# Minibinder mutations against a Mycoplasma nuclease

Target, a Mycoplasma nuclease or one domain of it: MKWLKLIPLLSIPLSTLSCTVNFSQYSKYKLNSYFVADGDTIYAYIDKVKVGIRFYGIDTPETKKSNNSVADLENFFAQKAKAEVIKLLNKQPIKIVKITEDKYKRWVCKVFSNNDKDIALHLLESGLARVKYISKSRKNINYWTNNYENIQYLNELKKSENQAKTTKKGLWFYGERKVFYKK

Starting binder, 63 residues: MKQKLSPEEQDDMKVAVRYLTAAANKELGLSMSDADRLLVADPSPESVKSAAKMLIHLIKKIA

Computed backbone of the complex, before any changes:
Amino acid sequence: MKWLKLIPLLSIPLSTLSCTVNFSQYSKYKLNSYFVADGDTIYAYIDKVKVGIRFYGIDTPETKKSNNSVADLENFFAQKAKAEVIKLLNKQPIKIVKITEDKYKRWVCKVFSNNDKDIALHLLESGLARVKYISKSRKNINYWTNNYENIQYLNELKKSENQAKTTKKGLWFYGERKVFYKK
Amino acid sequence: MKQKLSPEEQDDMKVAVRYLTAAANKELGLSMSDADRLLVADPSPESVKSAAKMLIHLIKKIA
Repeated sequence: MKWLKLIPLLSIPLSTLSCTVNFSQYSKYKLNSYFVADGDTIYAYIDKVKVGIRFYGIDTPETKKSNNSVADLENFFAQKAKAEVIKLLNKQPIKIVKITEDKYKRWVCKVFSNNDKDIALHLLESGLARVKYISKSRKNINYWTNNYENIQYLNELKKSENQAKTTKKGLWFYGERKVFYKK
Repeated sequence: MKQKLSPEEQDDMKVAVRYLTAAANKELGLSMSDADRLLVADPSPESVKSAAKMLIHLIKKIA
């Protein structure tokens, strides 16, 4: 008995490769209802489950900090960021792209207004956020990415942040250290 | 001695006034827009203090 072993050569059509380059691997959702909690967080019901949604790749100033003047400036910019998100979303339907979950089971998402404005990029351009929680460095294993789509997004985030820095918009008018007060 | 506010500082003043007015309206039981209700839905003494300090700082620059 002779066995003929055929190993089929896997060929990928050129049109398939082009489609793969344009395909996003991430799930997309349309949300008709949500609640803005702060500058980088909203809540929504998805399949009747309340889900916390964090904006991917940014950090906004924190609320309820210490009583010193640096903490007061941070808390003020936290409220300014929240107000801007409320304005941008304008109680209209939004789209989200789920990237991952954090350790608290919150969804980490890109969030788009009804006019397809990326909320994170807008906050960065306005000087109401900084780039954080996304890294090309494996030293930051919790926020590390080697995914091409996410690396391109990191480049967009940095571009928007740099625009605000160079024009001294928002928190950059006062300085990052004065607004993002540790502790 | 007196200074004009930058466009950024003028915006900060408007935001501070809006926040303090919304917080006061909530405390007094006065009518509020839905956006203002969301803005102050969970205010803290620290948030009110921060808005007041920003407003005082900006007023002192133009007074």

The site centred on the target helix carrying Asp72, Asn75, Phe76, Gln79, Lys80, Lys82, Ala83 and Ile86, with Lys91, Phe173 and Tyr174 nearby. All three binder helices touched it.

Every structure and outcome here was computed rather than measured. Each mutant was built on, and compared with, the best design so far, called the working design.

## 1. Tyr19Gln

With Tyr19Gln, the complex was predicted to be far less stable. Binder Tyr19, in helix 1, had rested against target Gln79, and the mutant could not be placed reliably. Glutamine probably offered too little flat surface to replace the ring.

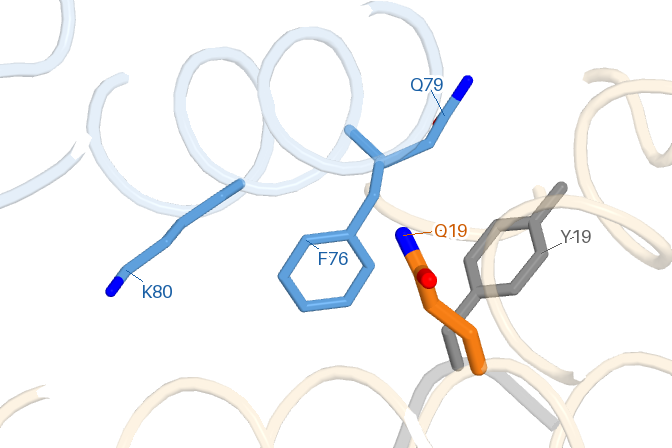
Tyr19Gln overlaid on the earlier pose near target Phe76, Gln79 and Lys80, with the old side chain gray, the new one orange and target residues blue. Only one of the repeated predictions is pictured each time, with dashes for its possible hydrogen bonds; the discussion ignores those that don't recur across predictions.

## 2. Ser50Arg

The binder bearing Ser50Arg fell far short of the working design in the predictions. Binder Ser50, in helix 3, had hydrogen-bonded to target Asp72 and Asn75 and touched Phe76. Arginine can pair with aspartate, but no dependable pose emerged, suggesting a space too tight for it.

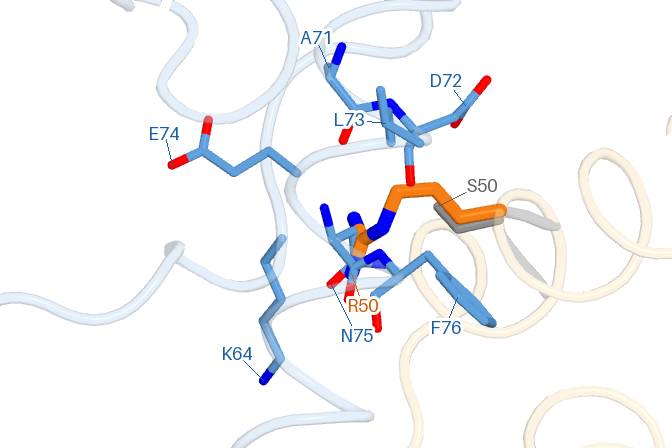
Ser50Arg overlaid on the earlier pose near target Asp72, Asn75 and Phe76.

## 3. Ser47Lys

Taken on its own, Ser47Lys was predicted to disfavor binding strongly. Binder Ser47, also in helix 3, had hydrogen-bonded to target Asn75 and Gln79. The mutant's placement was uncertain, and a long lysine probably could not reproduce those short-range bonds.

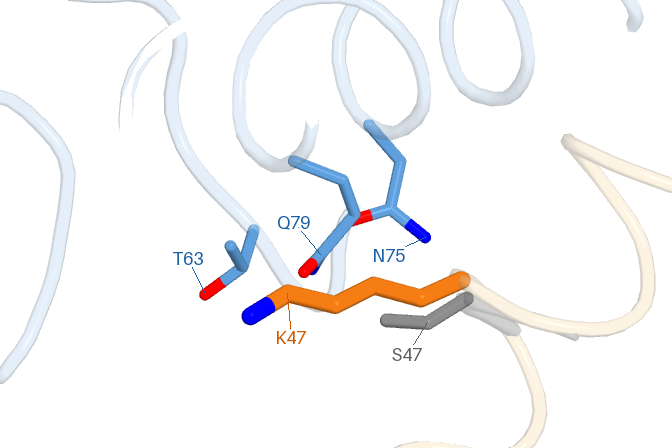
Ser47Lys overlaid on the earlier pose near target Thr63, Asn75 and Gln79.

## 4. Ser50Ile

Ser50Ile gave a much less stable complex in the model. Its pose was unresolved. Like arginine, isoleucine added bulk and removed the hydroxyl that had suited target Asp72 and Asn75, and either change could have been responsible.

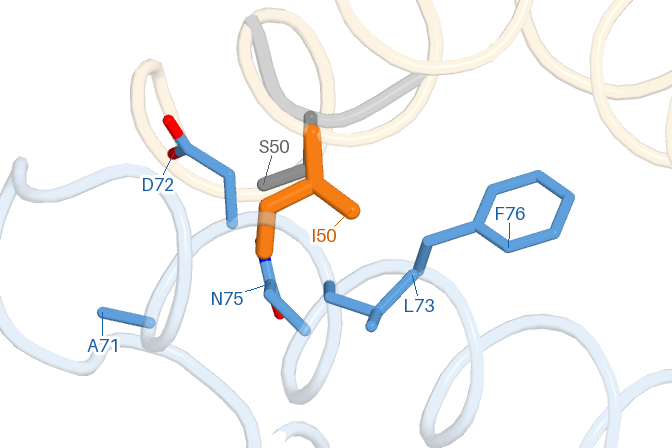
Ser50Ile overlaid on the earlier pose near target Asp72, Asn75 and Phe76.

## 5. Lys53Tyr

The Lys53Tyr mutant probably underperformed the working design, though this prediction carried some doubt. Binder Lys53, in helix 3, had formed a salt bridge with target Asp72, which neutral tyrosine cannot make. The mutant had no trustworthy pose.

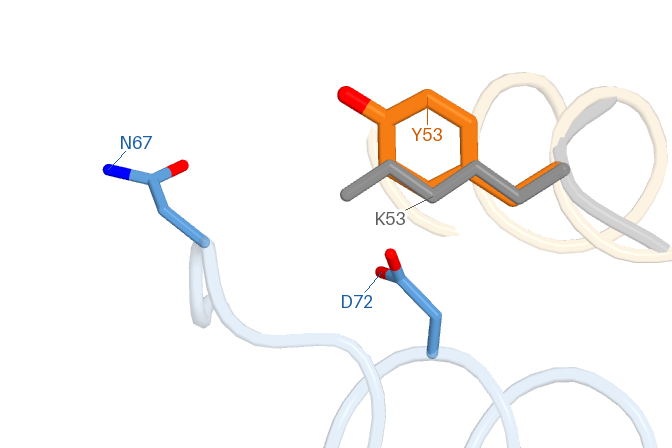
Lys53Tyr near target Asn67 and Asp72.

## 6. Ser6Arg + Leu38Glu + Pro45Lys

Together, Ser6Arg + Leu38Glu + Pro45Lys were predicted to favor binding strongly, and this mutant became the working design.

In binder helix 2, Leu38 had touched target Ile86 and hydrogen-bonded through its backbone to Lys82. Glu38 kept both contacts, reached target Phe35 and Val36, and hydrogen-bonded to the Val36 backbone. It also formed a salt bridge with target Lys91, while binder Asp34 lost its own. Glutamate plausibly suited this edge by offering a carbon stem for packing and a charged tip for pairing.

In the binder's N-terminal loop, Arg6 lay against target Phe173, which serine had only grazed. Binder position 45, in helix 3, had no lasting contact before or after. No single mutation could be credited with the gain.

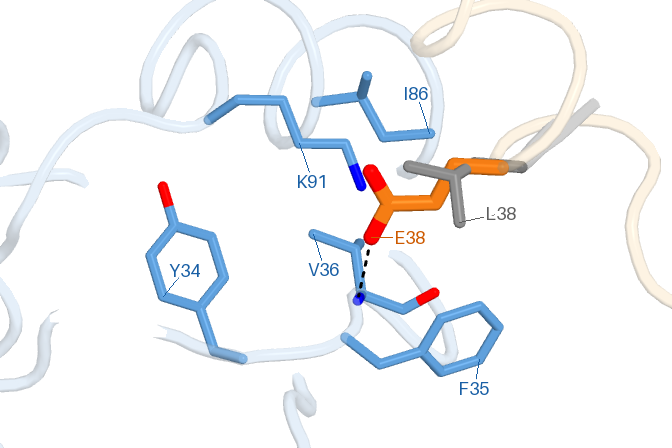
Leu38Glu near target Phe35, Val36, Ile86 and Lys91.

## 7. Tyr19Phe + Glu38Ser + Lys53Ala

With Tyr19Phe + Glu38Ser + Lys53Ala, the predicted stability of the complex dropped sharply. Binder Phe19 still rested on target Gln79. Ser38 kept only the backbone bond to target Lys82, losing Phe35, Val36, Ile86 and Lys91. Ala53 still touched target Asp72, but without a salt bridge, and binder Leu39 lost its hold on target Lys82. The two shortened side chains were the likelier causes, though neither was isolated.

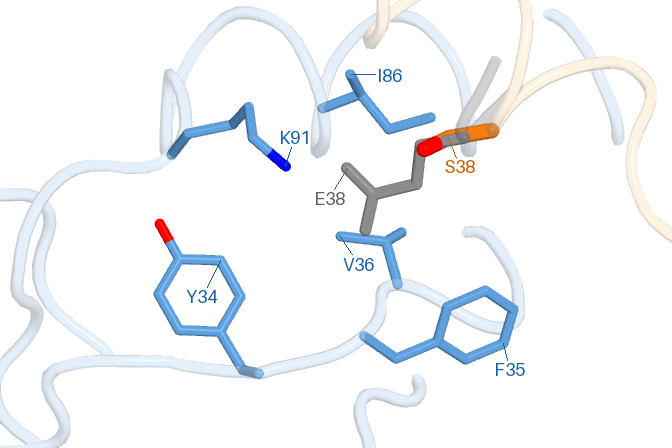
Glu38Ser near target Phe35, Val36, Ile86 and Lys91.

## 8. Glu46Tyr

The binder bearing Glu46Tyr was computed to perform far worse than the working design. Binder Glu46, in helix 3, had lain against target Lys65, and the mutant found no reliable placement. A bulky, neutral ring may have suited that lysine-bearing loop less well than an acid.

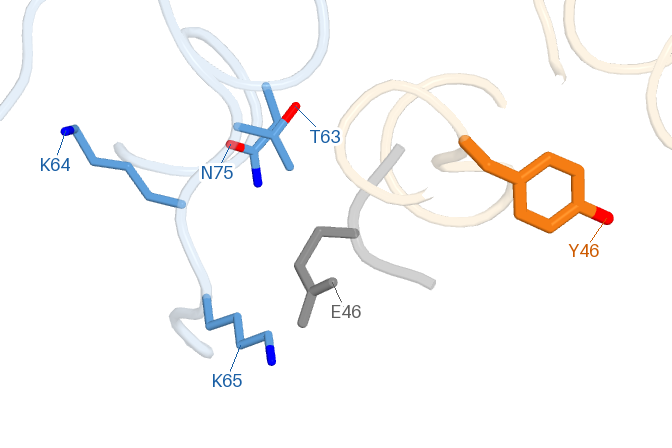
Glu46Tyr overlaid on the earlier pose near target Lys64, Lys65 and Asn75.

## 9. Glu9Tyr + Leu39Asp + Met54Asn

In combination, Glu9Tyr + Leu39Asp + Met54Asn were predicted to weaken binding greatly. Binder Glu9 had touched target Phe173, Leu39 had nestled among Lys82, Ala83 and Ile86, and Met54 had covered part of Phe76. The mutant's pose was uncertain. Putting polar groups against hydrophobic surface at positions 39 and 54 was a plausible cause, but the effects could not be separated.

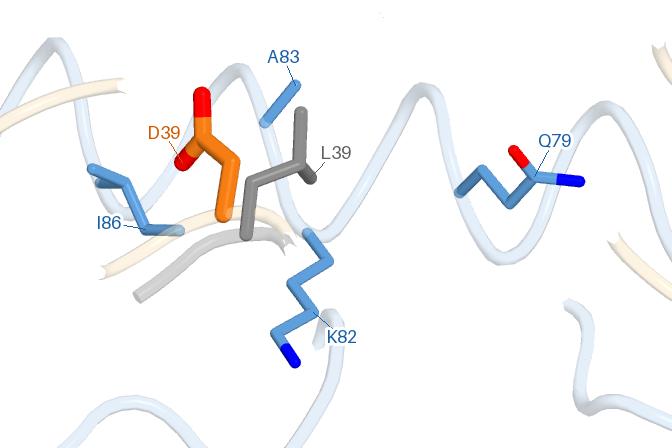
Leu39Asp overlaid on the earlier pose near target Lys82, Ala83 and Ile86.

## 10. Glu9Gly + Ala35Met + Glu46Val

Glu9Gly + Ala35Met + Glu46Val left the modelled complex far less stable. The binder's two glutamates had touched target Phe173 and Lys65, respectively, while Ala35 in helix 2 had only brushed Ile86. No dependable pose remained. Glycine may have loosened helix 1, methionine may have crowded Ile86, and valine removed a charge beside Lys65; any of these could have contributed.

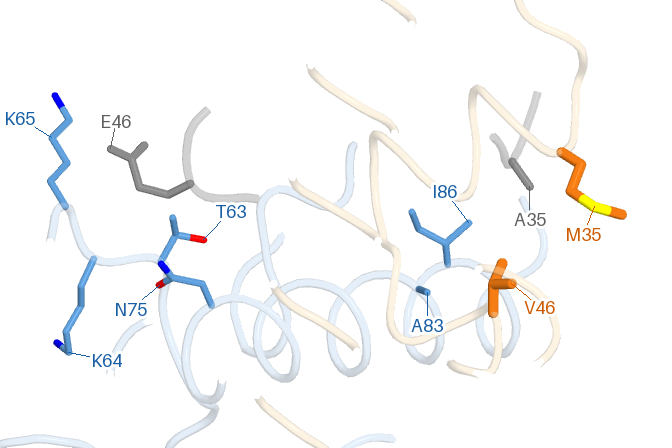
Glu46Val and Ala35Met overlaid on the earlier pose near target Lys65, Asn75, Ala83 and Ile86.

## 11. Ala16Trp

The Ala16Trp mutant trailed the working design by a wide predicted margin. Binder Ala16, in helix 1, had made only light contact with target Phe76. The mutant could not be positioned with confidence, suggesting that any gap there was too small for tryptophan.

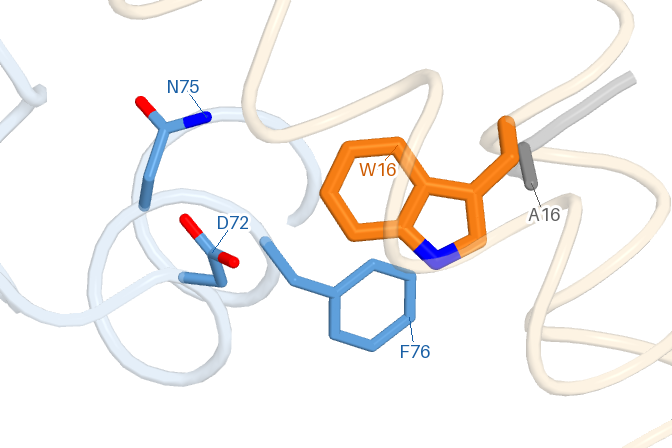
Ala16Trp near target Asp72, Asn75 and Phe76.

## 12. Asp12Asn

By itself, Asp12Asn was predicted to disfavor binding heavily. Binder Asp12, in helix 1, had touched target Phe76, formed a salt bridge with Lys80 and hydrogen-bonded to Tyr174. Asparagine is nearly the same size, so the unresolved pose pointed to a need for the negative charge.

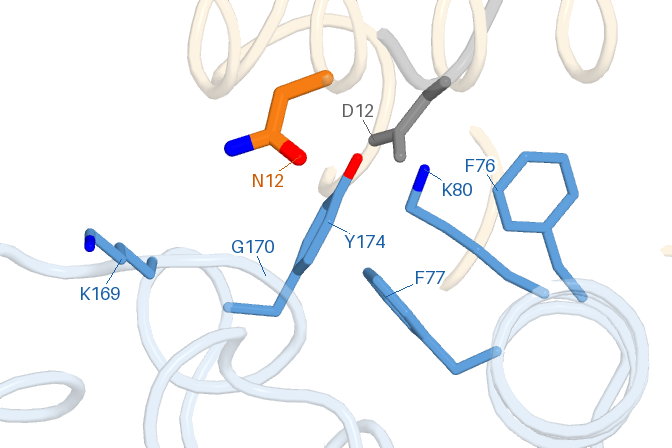
Asp12Asn near target Phe76, Lys80 and Tyr174.

## 13. Ser50Pro

With Ser50Pro, the complex was expected to be much less stable. In the working design, binder Ser50 had touched target Asp72, Asn75 and Phe76, hydrogen-bonding to Gln79 and the Phe76 backbone. The mutant's placement was unreliable. Proline, like the other replacements here, lacked the hydroxyl, and it may also have bent helix 3.

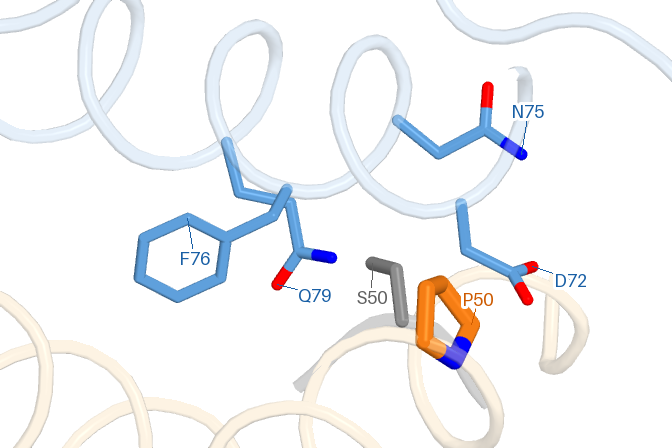
Ser50Pro overlaid on the earlier pose near target Asp72, Asn75, Phe76 and Gln79.

## 14. Leu39Ile

The binder bearing Leu39Ile underperformed the working design in the predictions. Binder Leu39 had touched target Lys82, Ala83 and Ile86, with a backbone hydrogen bond to Lys82. Isoleucine retained only Ala83, and neighboring Glu38 lost its links to target Val36 and Lys82. Branching closer to the backbone apparently changed how helix 2 sat.

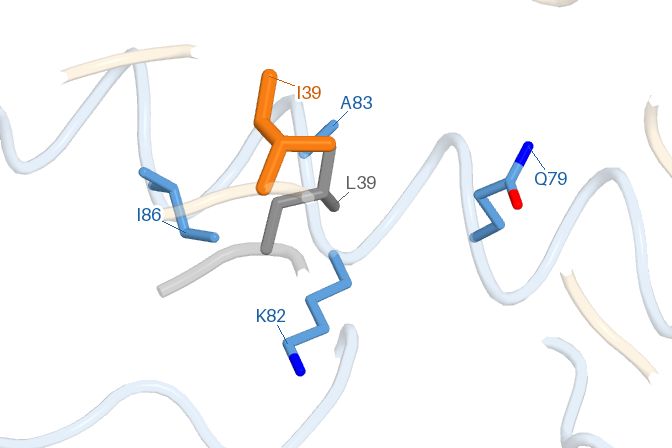
Leu39Ile near target Lys82, Ala83 and Ile86.

## 15. Leu39Met

Alone, Leu39Met was computed to disfavor binding strongly. No credible pose emerged to replace leucine's fit against target Lys82, Ala83 and Ile86. Since methionine and isoleucine are both hydrophobic, this spot seemed to require leucine's particular shape.

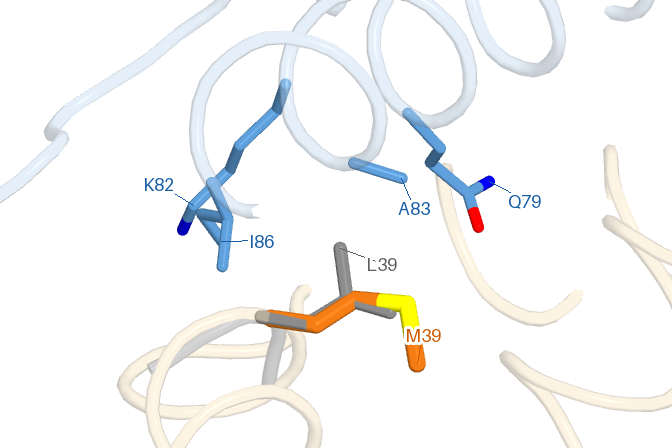
Leu39Met overlaid on the earlier pose near target Lys82, Ala83 and Ile86.

## 16. Glu46Asp

With Glu46Asp, the complex was predicted to be about as stable as before, and the working design kept Glu46. The shorter aspartate lost the contact with target Lys65 and only skimmed Asn75. Set beside the tyrosine result, this suggested that negative charge or modest size mattered more than that contact.

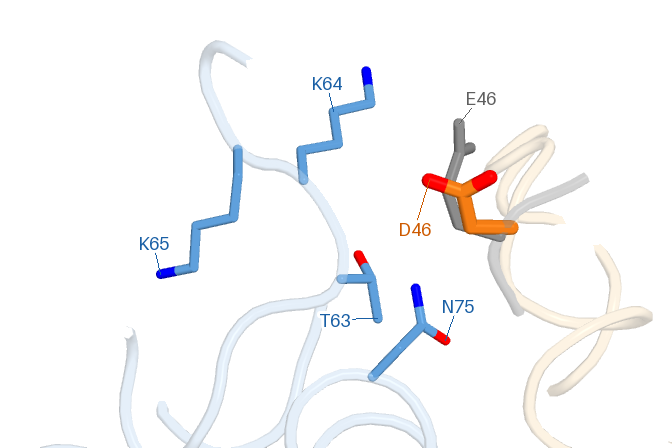
Glu46Asp near target Lys64, Lys65 and Asn75.

## 17. Pro7Lys

The Pro7Lys mutant outperformed the working design in the predictions and replaced it. Neither residue, at the start of binder helix 1, made lasting contact with the target. Elsewhere, binder Asp11 lost its salt bridge to target Lys80, and Ser47 its backbone bond to target Gln79. The contacts did not explain the gain.

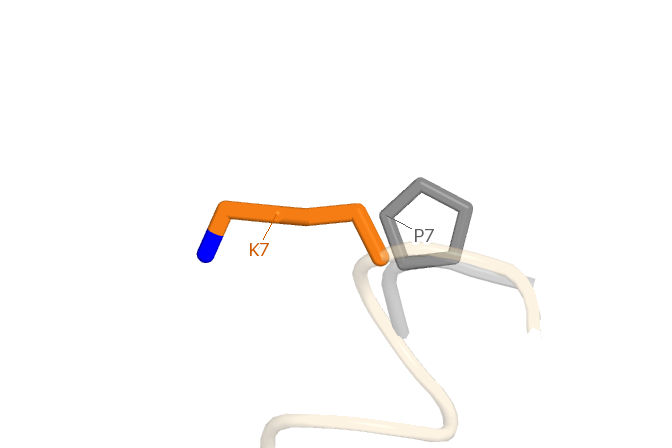
Pro7Lys, with no target residue close enough to be drawn.

## 18. Val15Phe

Taken on its own, Val15Phe was predicted to favor binding, and it was carried forward. Binder Val15, in helix 1, had touched target Phe76 and Lys80. Phenylalanine kept both and extended to Gln79 and Ala83, probably filling vacant space along the target helix. Binder Glu46 also picked up contact with target Lys65, while Glu38 lost its backbone bond to target Lys82.

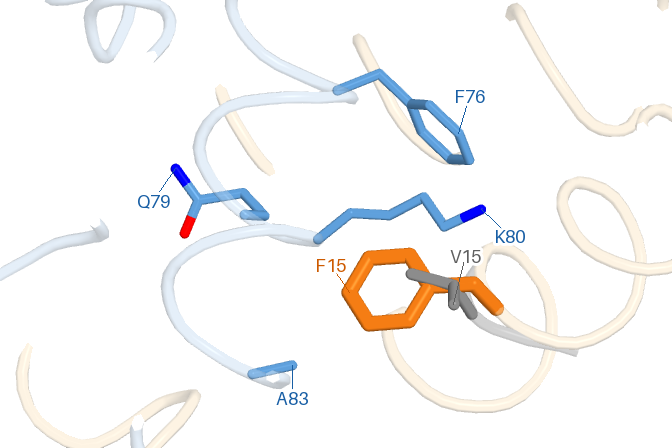
Val15Phe near target Phe76, Gln79, Lys80 and Ala83.

## The final design

The best design carried Ser6Arg + Pro7Lys + Val15Phe + Leu38Glu + Pro45Lys. It was predicted to bind far better than the starting binder, with a confidently modelled interface.

Final sequence: MKQKLRKEEQDDMKFAVRYLTAAANKELGLSMSDADRELVADPSKESVKSAAKMLIHLIKKIA

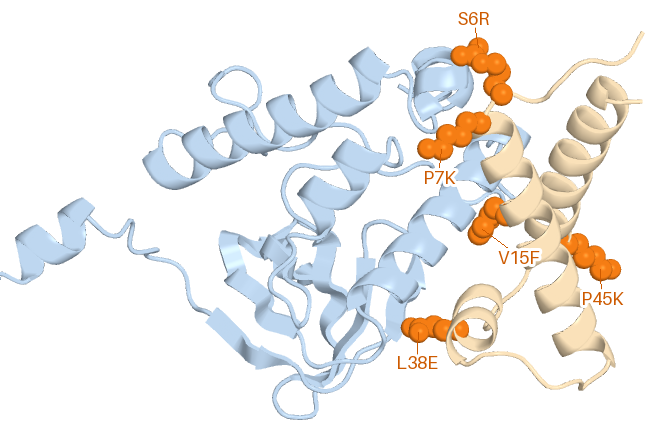
The whole final complex, with the target pale blue, the binder pale orange and side chains that differ from the start as orange spheres.

## What this target wants from a binder

The predictions favored hydrophobic cover along the target's central helix. Binder Phe15 spanned target Phe76 to Ala83, with small Ala16 and Met54 also against Phe76. An aromatic ring at binder position 19 lay on target Gln79, and leucine at 39 fitted Lys82, Ala83 and Ile86.

Around that core, they favored matched charges: binder Asp12 with target Lys80, an acid at 46 near the target's Lys65 loop and, less certainly, Lys53 with target Asp72. Binder Glu38 at target Lys91 and Arg6 on target Phe173 were supported only as part of a combined change. Small hydroxyl-bearing side chains at binder positions 47 and 50 suited the polar patch around target Asn75.

The predictions argued against bulk at binder positions 16, 46, 47 and 50, proline at 50, neutralizing Asp12, losing the ring at 19, and even conservative replacements for Leu39.